Substitutions in a minibinder against a bacterial RsbRD protein

The starting design is a 71-residue, three-helix minibinder: DTEKEIMNLIYAVKLLGTYIMLKAADGDDVDKLYKVFLEDLEKLKEKGGDDPDIKEIIKLRYELVKEYLEQ

Its target is a bacterial RsbT co-antagonist protein RsbRD N-terminal domain-containing protein: MTLRDLLQEKKTAIVERWLEDILATYASDASSFLRRERDPFANPVSHAFRVGTRAIFENIVEGLDADTVCRHLNEIIKIRAIQDFSPSRAVSFVFLLKKAIRTELGNDIEDRQLSKELAEIDTDIDQIALFAFDIYSRCREQVYELRVNEVKRSVSALMGRFTGNDSDPESLPGPSGGNKSSGNPKPDSLPRLSDDDGLSGDSSSVRGGKK

Predicted complex (target, then binder):
């Protein structure tokens, strides 16, 4: 029995342990959100973790395909980059797979032939971690840019109340430069939050019992 | 308990909003994710009631993501 045959036999147990080890790196309230039992339509973020860990493991066992692995890494790493993990912590989930494999193999790793084959798997995992680092760097820069914009919005609101409760001329045009252009539907096709065009917080007209 | 649920919803809308924008930047379809994002915002609005800090979070998150997707 080759190591790859044994890994196939233990696939479900290894992937479940790996996923649980990843989720254990979160604080309890973040872990609760990620563990929401909703299906992919209700919790797409948790779905990306479950799908990605399984697909990456399968690719390691069946033969490493960098394009497929990086597609799944990209989804997981986006989430880790948003969550403010340091670079090493954001990527370290890849190395948790080494631990999950060894835990599930147990005493079988005492076989010298399996141990040699396991070293080849470790090399593949190390390469995946290098891909993950490159992806993290790109995602982190994007997240930082988005947050700078959010801070600018907050500072503008505060300065309007404090220094220029008059109409400070906003010299900030809307976003210019199409960072994304597509043949997407017209802007009015986006669903809207309730009371989007109304003033929130003021008592509006009575909500009649309409059908 | 209710305070913990509000904190979880705040965490969820912040994470989902940024994730949606990153996926949109890659050219991915985000329609289903955006619907979930709006649902979480609606839950946060219901649970937060008239709290002005929660109203501000909802407004800033909603506008940030909406404006990003519309450009």
């Amino acid at each position: 029995m080759t190591l790859r045959d044994l890994l196939q036999e233990k696939k479900t147990a290894i992937v479940e342990r790996w996923l649980e080890d990843i989720l254990a790196t979160y604080a309890s309230d973040a872990s609760s959100f990620l563990r929401r039992e909703r299906d992919p339509f209700a919790n797409p973020v948790s779905h990306a973790f479950r799908v990605g860990t399984r697909a990456i493991f399968e690719n390691i066992v069946e033969g490493l395909d960098a394009d497929t692995v990086c597609r799944h890494l990209n989804e997981i790493i986006k989430i880790r980059a948003i969550q403010d993990f340091s670079p090493s912590r954001a990527v370290s989930f890849v190395f948790l797979l080494k631990k999950a494999i060894r835990t599930e193999l147990g005493n079988d790793i005492e076989d010298r032939q399996l141990s040699k084959e396991l070293a080849e798997i470790d090399t593949d995992i190390d390469q995946i971690a290098l891909f993950a680092f490159d992806i993290y760097s790109r995602c982190r820069e994007q997240v930082y840019e988005l947050r700078v914009n959010e801070v600018k919005r907050s500072v503008s609101a505060l300065m309007g109340r404090f220094t220029g409760n008059d109409s400070d001329p906003e010299s900030l045009p809307g976003p210019s430069g199409g960072n994304k252009s597509s043949g997407n539907p017209k802007p009015d096709s986006l669903p809207r939050l309730s009371d989007d065009d109304g003033l929130s917080g003021d008592s509006s007209s009575v909500r009649g019992g309409k059908k | 308990d209710t305070e913990k649920e509000i904190m979880n919803l705040i965490y969820a809308v912040k994470l989902l909003g940024t994730y949606i924008m990153l996926k949109a930047a890659d050219g991915d379809d985000v329609d289903k994710l955006y619907k979930v994002f709006l649902e979480d915002l609606e839950k946060l609005k219901e649970k937060g009631g008239d709290d002005p800090d929660i109203k501000e979070i909802i407004k800033l998150r909603y506008e940030l993501v909406k404006e990003y997707l519309e450009q």

Binder helix 1 lays L15, Y19 and L22 against a largely hydrophobic target surface that includes V45, I79, I82 and L146. Helix 2 meets target F41, P44 and the loop from L190 to L193, while helix 3 forms salt bridges with target E150 and R153. All structures and effects here come from comparing computer predictions, not from measurements. Each trial modifies the incumbent, the best design so far; substitutions always refer to the binder.

1. Q: What does D29Y do? A: It is expected to hurt. This loop position has no stable partner as aspartate, and tyrosine reaches target F41. However, the binder shifts, losing the salt bridge from its D26 to target K78 and some helix 1 packing, which may outweigh the gain. The starting design stays.

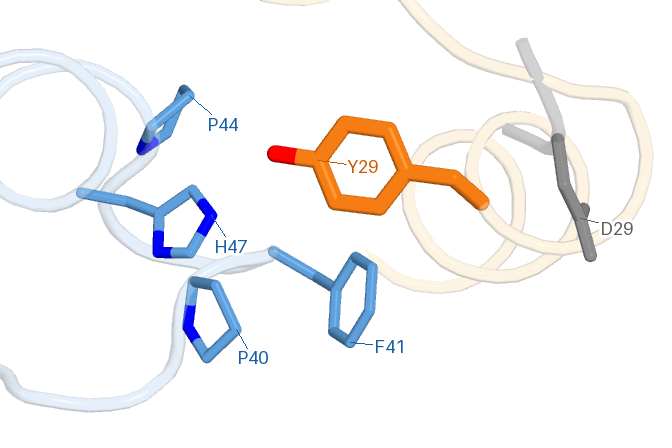
D29Y near target F41 and P44, with the old side chain gray, the new one orange and target residues blue. In every panel, a dashed line is a polar contact in that particular model; only those that persist from model to model count as bonds in the text.

2. Q: What about K23D with I58N? A: The pair is expected to hurt badly, leaving no reliable placement for the binder. K23 in helix 1 loses the positive charge that pairs with target E75. I58 only grazes target L193, but a polar replacement might unsettle the helix bundle. Their effects cannot be separated, and both are dropped.

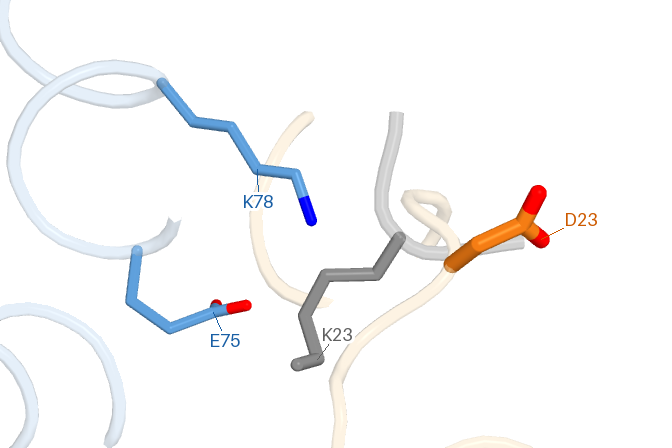
K23D laid onto the earlier design's pose, beside target E75 and K78.

3. Q: How do L22Y and A25N fare? A: They are expected to hurt and are discarded. In helix 1, tyrosine 22 keeps most of leucine's neighbors but trades target I82 for C139, while position 25 brushes target Q142 either way. The larger ring may fit poorly, though A25N could contribute.

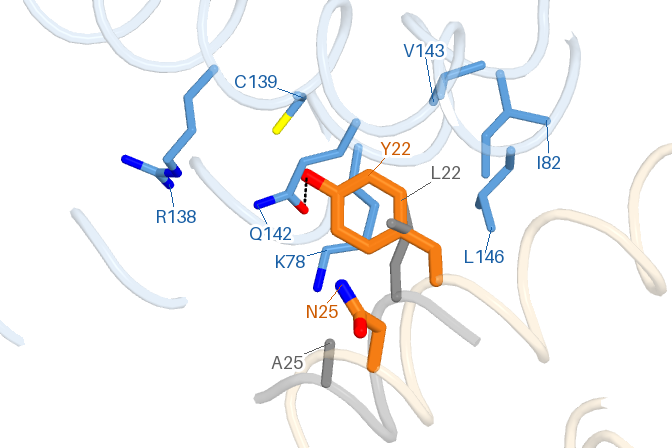
L22Y and A25N with target I82, C139, Q142 and L146.

4. Q: What follows from D40N and E63D? A: They are expected to help, and both enter the incumbent. Neither position, in helices 2 and 3 respectively, holds a steady target contact before or after. Elsewhere, binder L33 moves from target P44 to F41, and binder Y11 and A12 leave target F33. These contacts do not explain the gain.

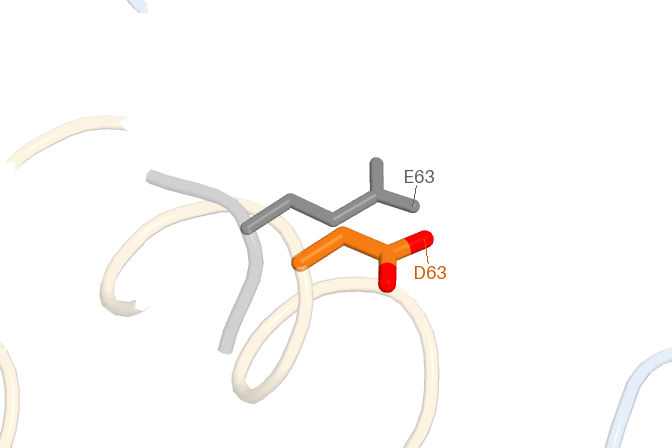
E63D, with no target residue close enough to draw.

5. Q: What is the effect of Y34M? A: No real change is expected, so the incumbent stays. The helix 2 tyrosine rests against target L190 and P191; methionine finds no lasting partner, and binder L38 and L41 also lose contacts with that loop. This packing seems dispensable here.

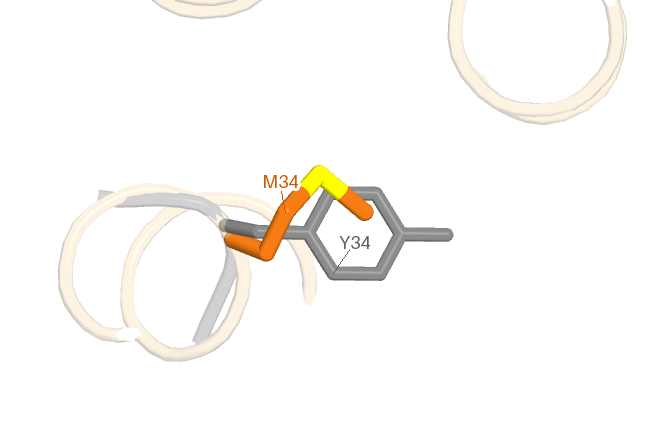
Y34M, with the old binder laid onto the new pose and no target residue near enough to draw.

6. Q: And K66E with E67D? A: This helix 3 pair is expected to be neutral and is not kept. Position 66 exchanges packing against target L190 for a salt bridge with R192, and the shorter acid at 67 still pairs with target R153. Loop contacts lost elsewhere may offset the new bridge.

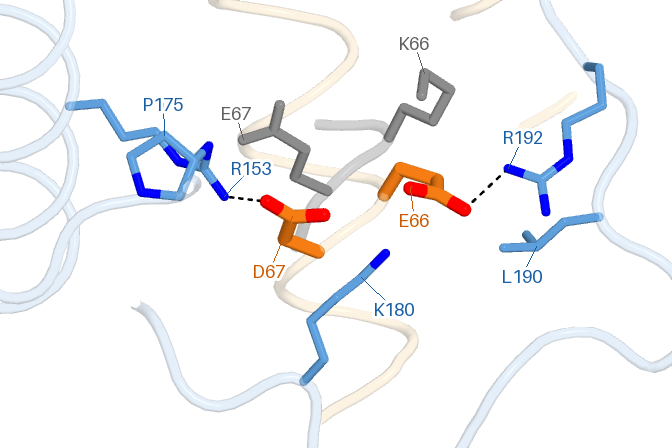
K66E and E67D near target R153, L190 and R192.

7. Q: What happens with L15F? A: It is expected to help and joins the incumbent. Leucine here in helix 1 touches only target I82, whereas phenylalanine reaches V45, I79, I82 and Q83. The broad ring probably fills this mostly hydrophobic patch better. As the binder shifts, its K45 gains a salt bridge with target D195, and its Y11 loses a hydrogen bond to target Q83.

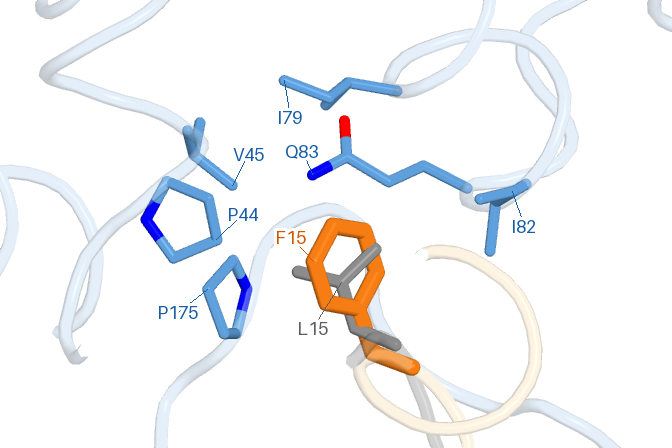
L15F among target V45, I79, I82 and Q83.

8. Q: What comes of D63N and E70S? A: They are expected to make little difference and are set aside. Both helix 3 positions merely skim the target before and after, so their charges probably matter little.

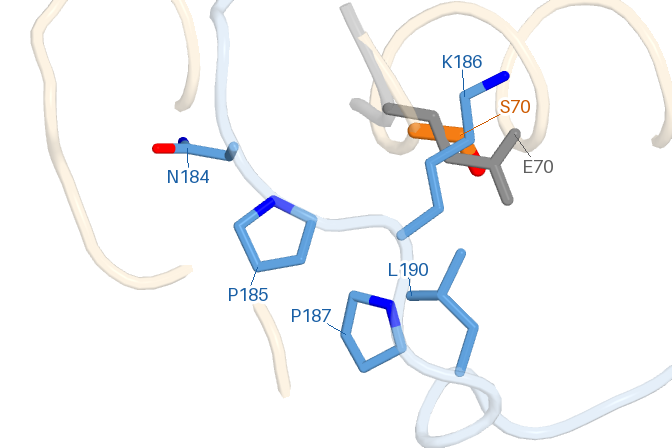
E70S near target K186 and L190.

9. Q: How does K23E with K43Y compare? A: It is expected to neither help nor hurt, and the incumbent stands. Lysine 23 pairs with target E75 but lies near the like-charged K78; glutamate reverses both relationships, plausibly an even trade. Position 43 in helix 2 stays unengaged. Negative charge at 23 therefore seems insufficient to explain trial 2.

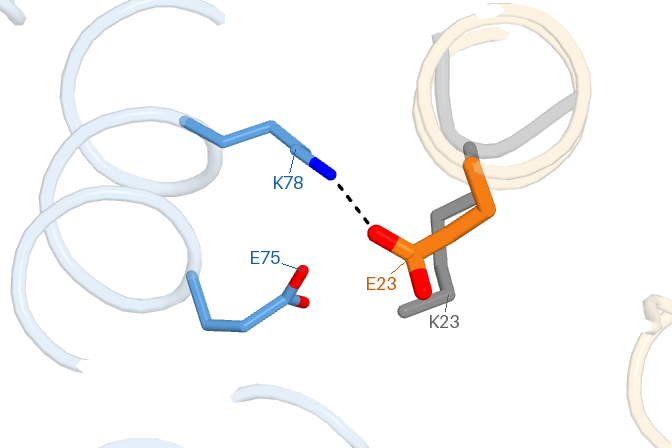
K23E beside target E75 and K78.

10. Q: What does D29Y do on the present incumbent? A: No appreciable effect is expected, and it is not adopted. The previously unengaged loop position now just brushes target N184. The contrast with trial 1 suggests that its effect depends on the rest of the binder.

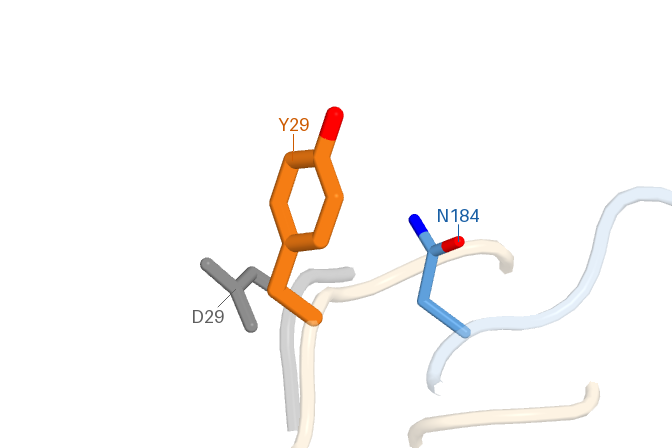
D29Y near target N184.

11. Q: What about Y19K and L60H? A: Together they are expected to hurt severely; the prediction cannot place the binder with confidence. Y19 in helix 1 lies against target P44, K78, I79 and I82 and hydrogen-bonds to E75, a combined role lysine would struggle to fill. L60 in helix 3 only grazes target R153, making Y19K the likelier, unproven cause. Both are dropped.

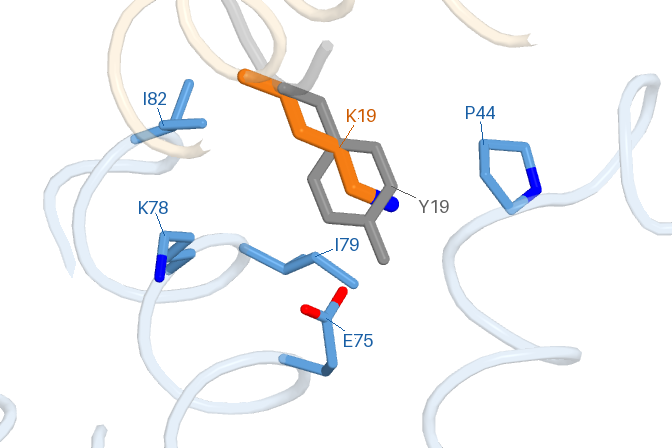
Y19K among target P44, E75, K78, I79 and I82.

12. Q: How do F15Y and L22K fare? A: They are expected to hurt greatly, and no dependable complex emerges. F15 sits against target V45, I79 and I82, and binder L22 against target I82 and L146, among others. Adding a hydroxyl and a charge to these greasy contacts is probably costly, though either might dominate. The incumbent remains.

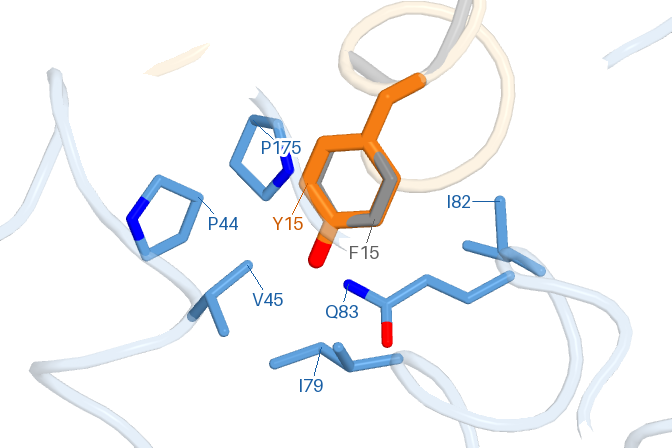
F15Y laid onto the earlier design's pose, near target V45, I79 and I82.

13. Q: What results from N40R with E70D? A: The expected effect is negligible, and neither is retained. Arginine gives the unengaged position 40 only glancing contact with target D188 and S189, while position 70 loses its faint touch on target K186 and L190. Both appear peripheral.

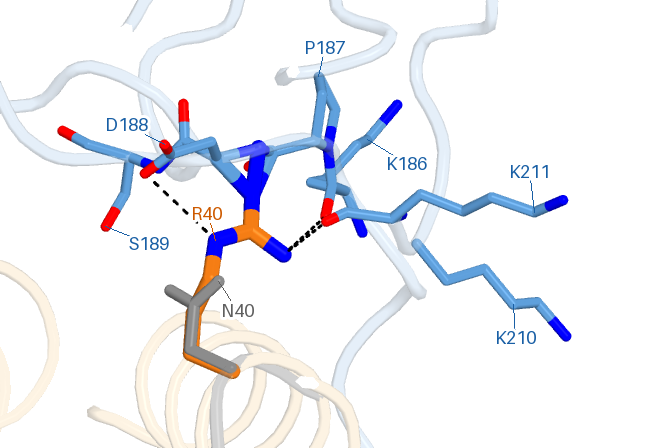
N40R near target D188 and S189, with the old binder laid onto the new pose.

14. Q: And L38I with E39K? A: These helix 2 substitutions are expected to leave things level, so the incumbent holds. Isoleucine meets target P191 as leucine does, and position 39 has no steady partner with either charge.

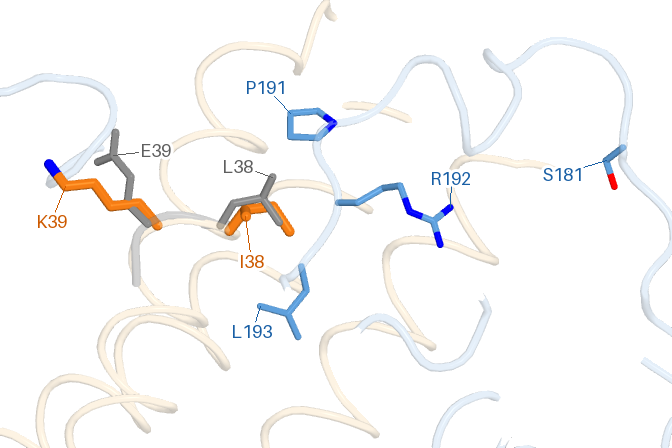
L38I and E39K near target P191, R192 and L193.

15. Q: What do D29Y and L33Y do together? A: They are expected to help, and both are carried forward. In helix 2, tyrosine 33 spans target F41 and P44, where leucine meets only F41; position 29 remains without a stable partner. The binder resettles: its F15 leaves target V45, I79 and I82 for Y26, A30, F33 and L34, and its M7, I10 and Y11 gain target T163, M159 and D29, respectively. Since D29Y alone is neutral in trial 10, L33Y probably matters, by itself or in combination.

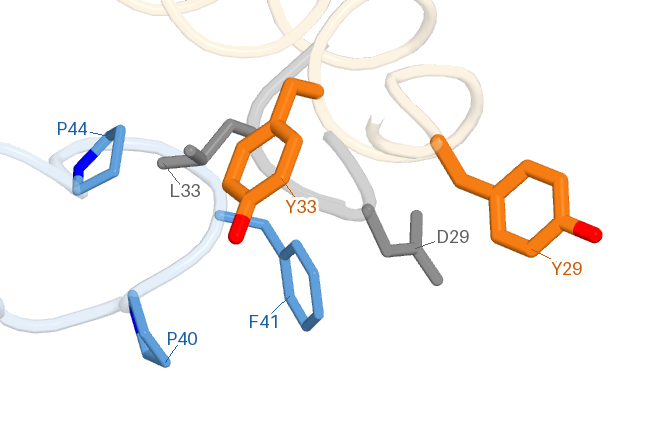
L33Y and D29Y near target P40, F41 and P44.

16. Q: What happens with F15L and Y29D? A: This double reversion is expected to hurt heavily and is rejected. Leucine 15 gives up the ring's cluster of target Y26, A30, F33 and L34, touching V45 and Q83 instead, and the new contacts of binder M7, I10 and Y11 disappear. Position 29 is unengaged either way. With trial 7, this points toward the loss of phenylalanine, although Y29D may contribute.

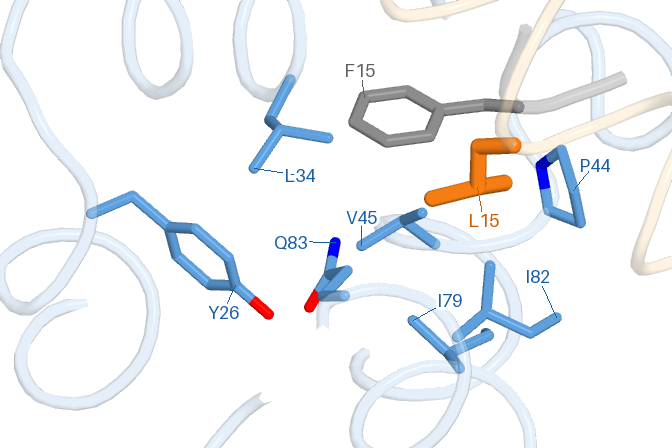
F15L with target Y26, L34, V45 and Q83.

17. Q: What about I10L and K66M? A: They are expected to hurt and are not kept. Isoleucine 10 in helix 1 nestles against target M159 and F162, but leucine holds neither. Methionine 66 gains target R192, where lysine only skims L190. Binder M7 and Y11 also lose contacts, and F15 slides back toward target V45 and I79. Disturbed helix 1 packing is a plausible cause, but neither substitution is isolated.

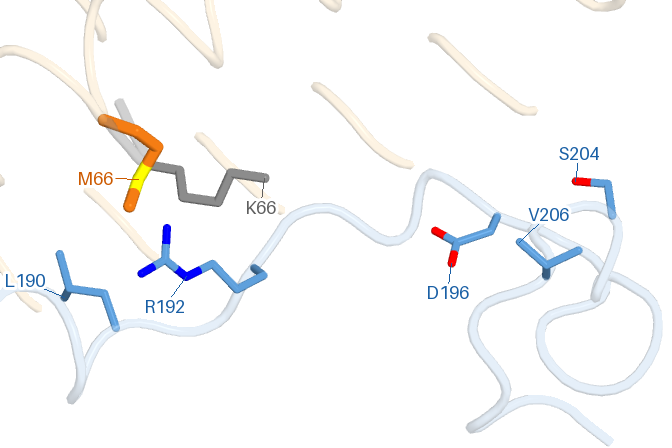
K66M near target L190 and R192.

The best design is that of trial 15, carrying L15F, D29Y, L33Y, D40N and E63D: DTEKEIMNLIYAVKFLGTYIMLKAADGDYVDKYYKVFLENLEKLKEKGGDDPDIKEIIKLRYDLVKEYLEQ

It is predicted to be far better than the start, with a confidently modelled interface.

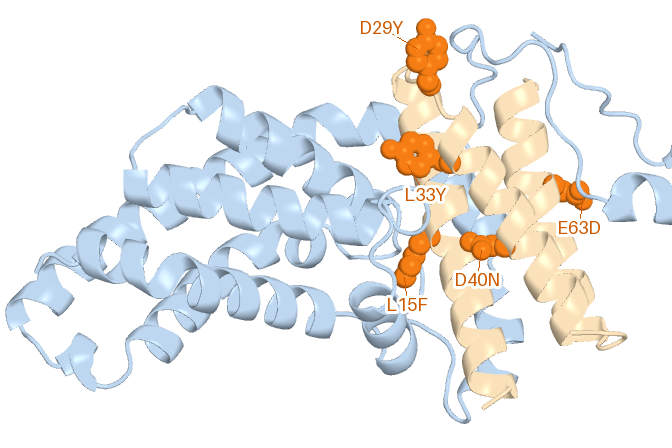
The final complex, target pale blue and binder pale orange, with side chains that differ from the start as orange spheres.

What the predictions favor against this target is a hydrophobic and aromatic face on binder helix 1. Phenylalanine at 15 has the clearest support, finally lying against target Y26, A30, F33 and L34. Evidence from paired substitutions also favors isoleucine at 10 for target M159 and F162, tyrosine at 19 for target P44, I79 and E75, and leucine at 22 for target I79 and I82. In helix 2, tyrosine at 33 covers target F41 and P44, and is favored alongside tyrosine at 29.

Around this core, the final model pairs binder D26 with target K78, binder R61 with target E150, and an acid at binder 67 with target R153. Binder positions 34, 38, 39, 43 and 70 tolerate the changes tried, and new edge salt bridges bring no predicted gain in themselves. The predictions argue against shrinking F15, placing charge at 19 or 22, enlarging L22, and combining K23D with I58N.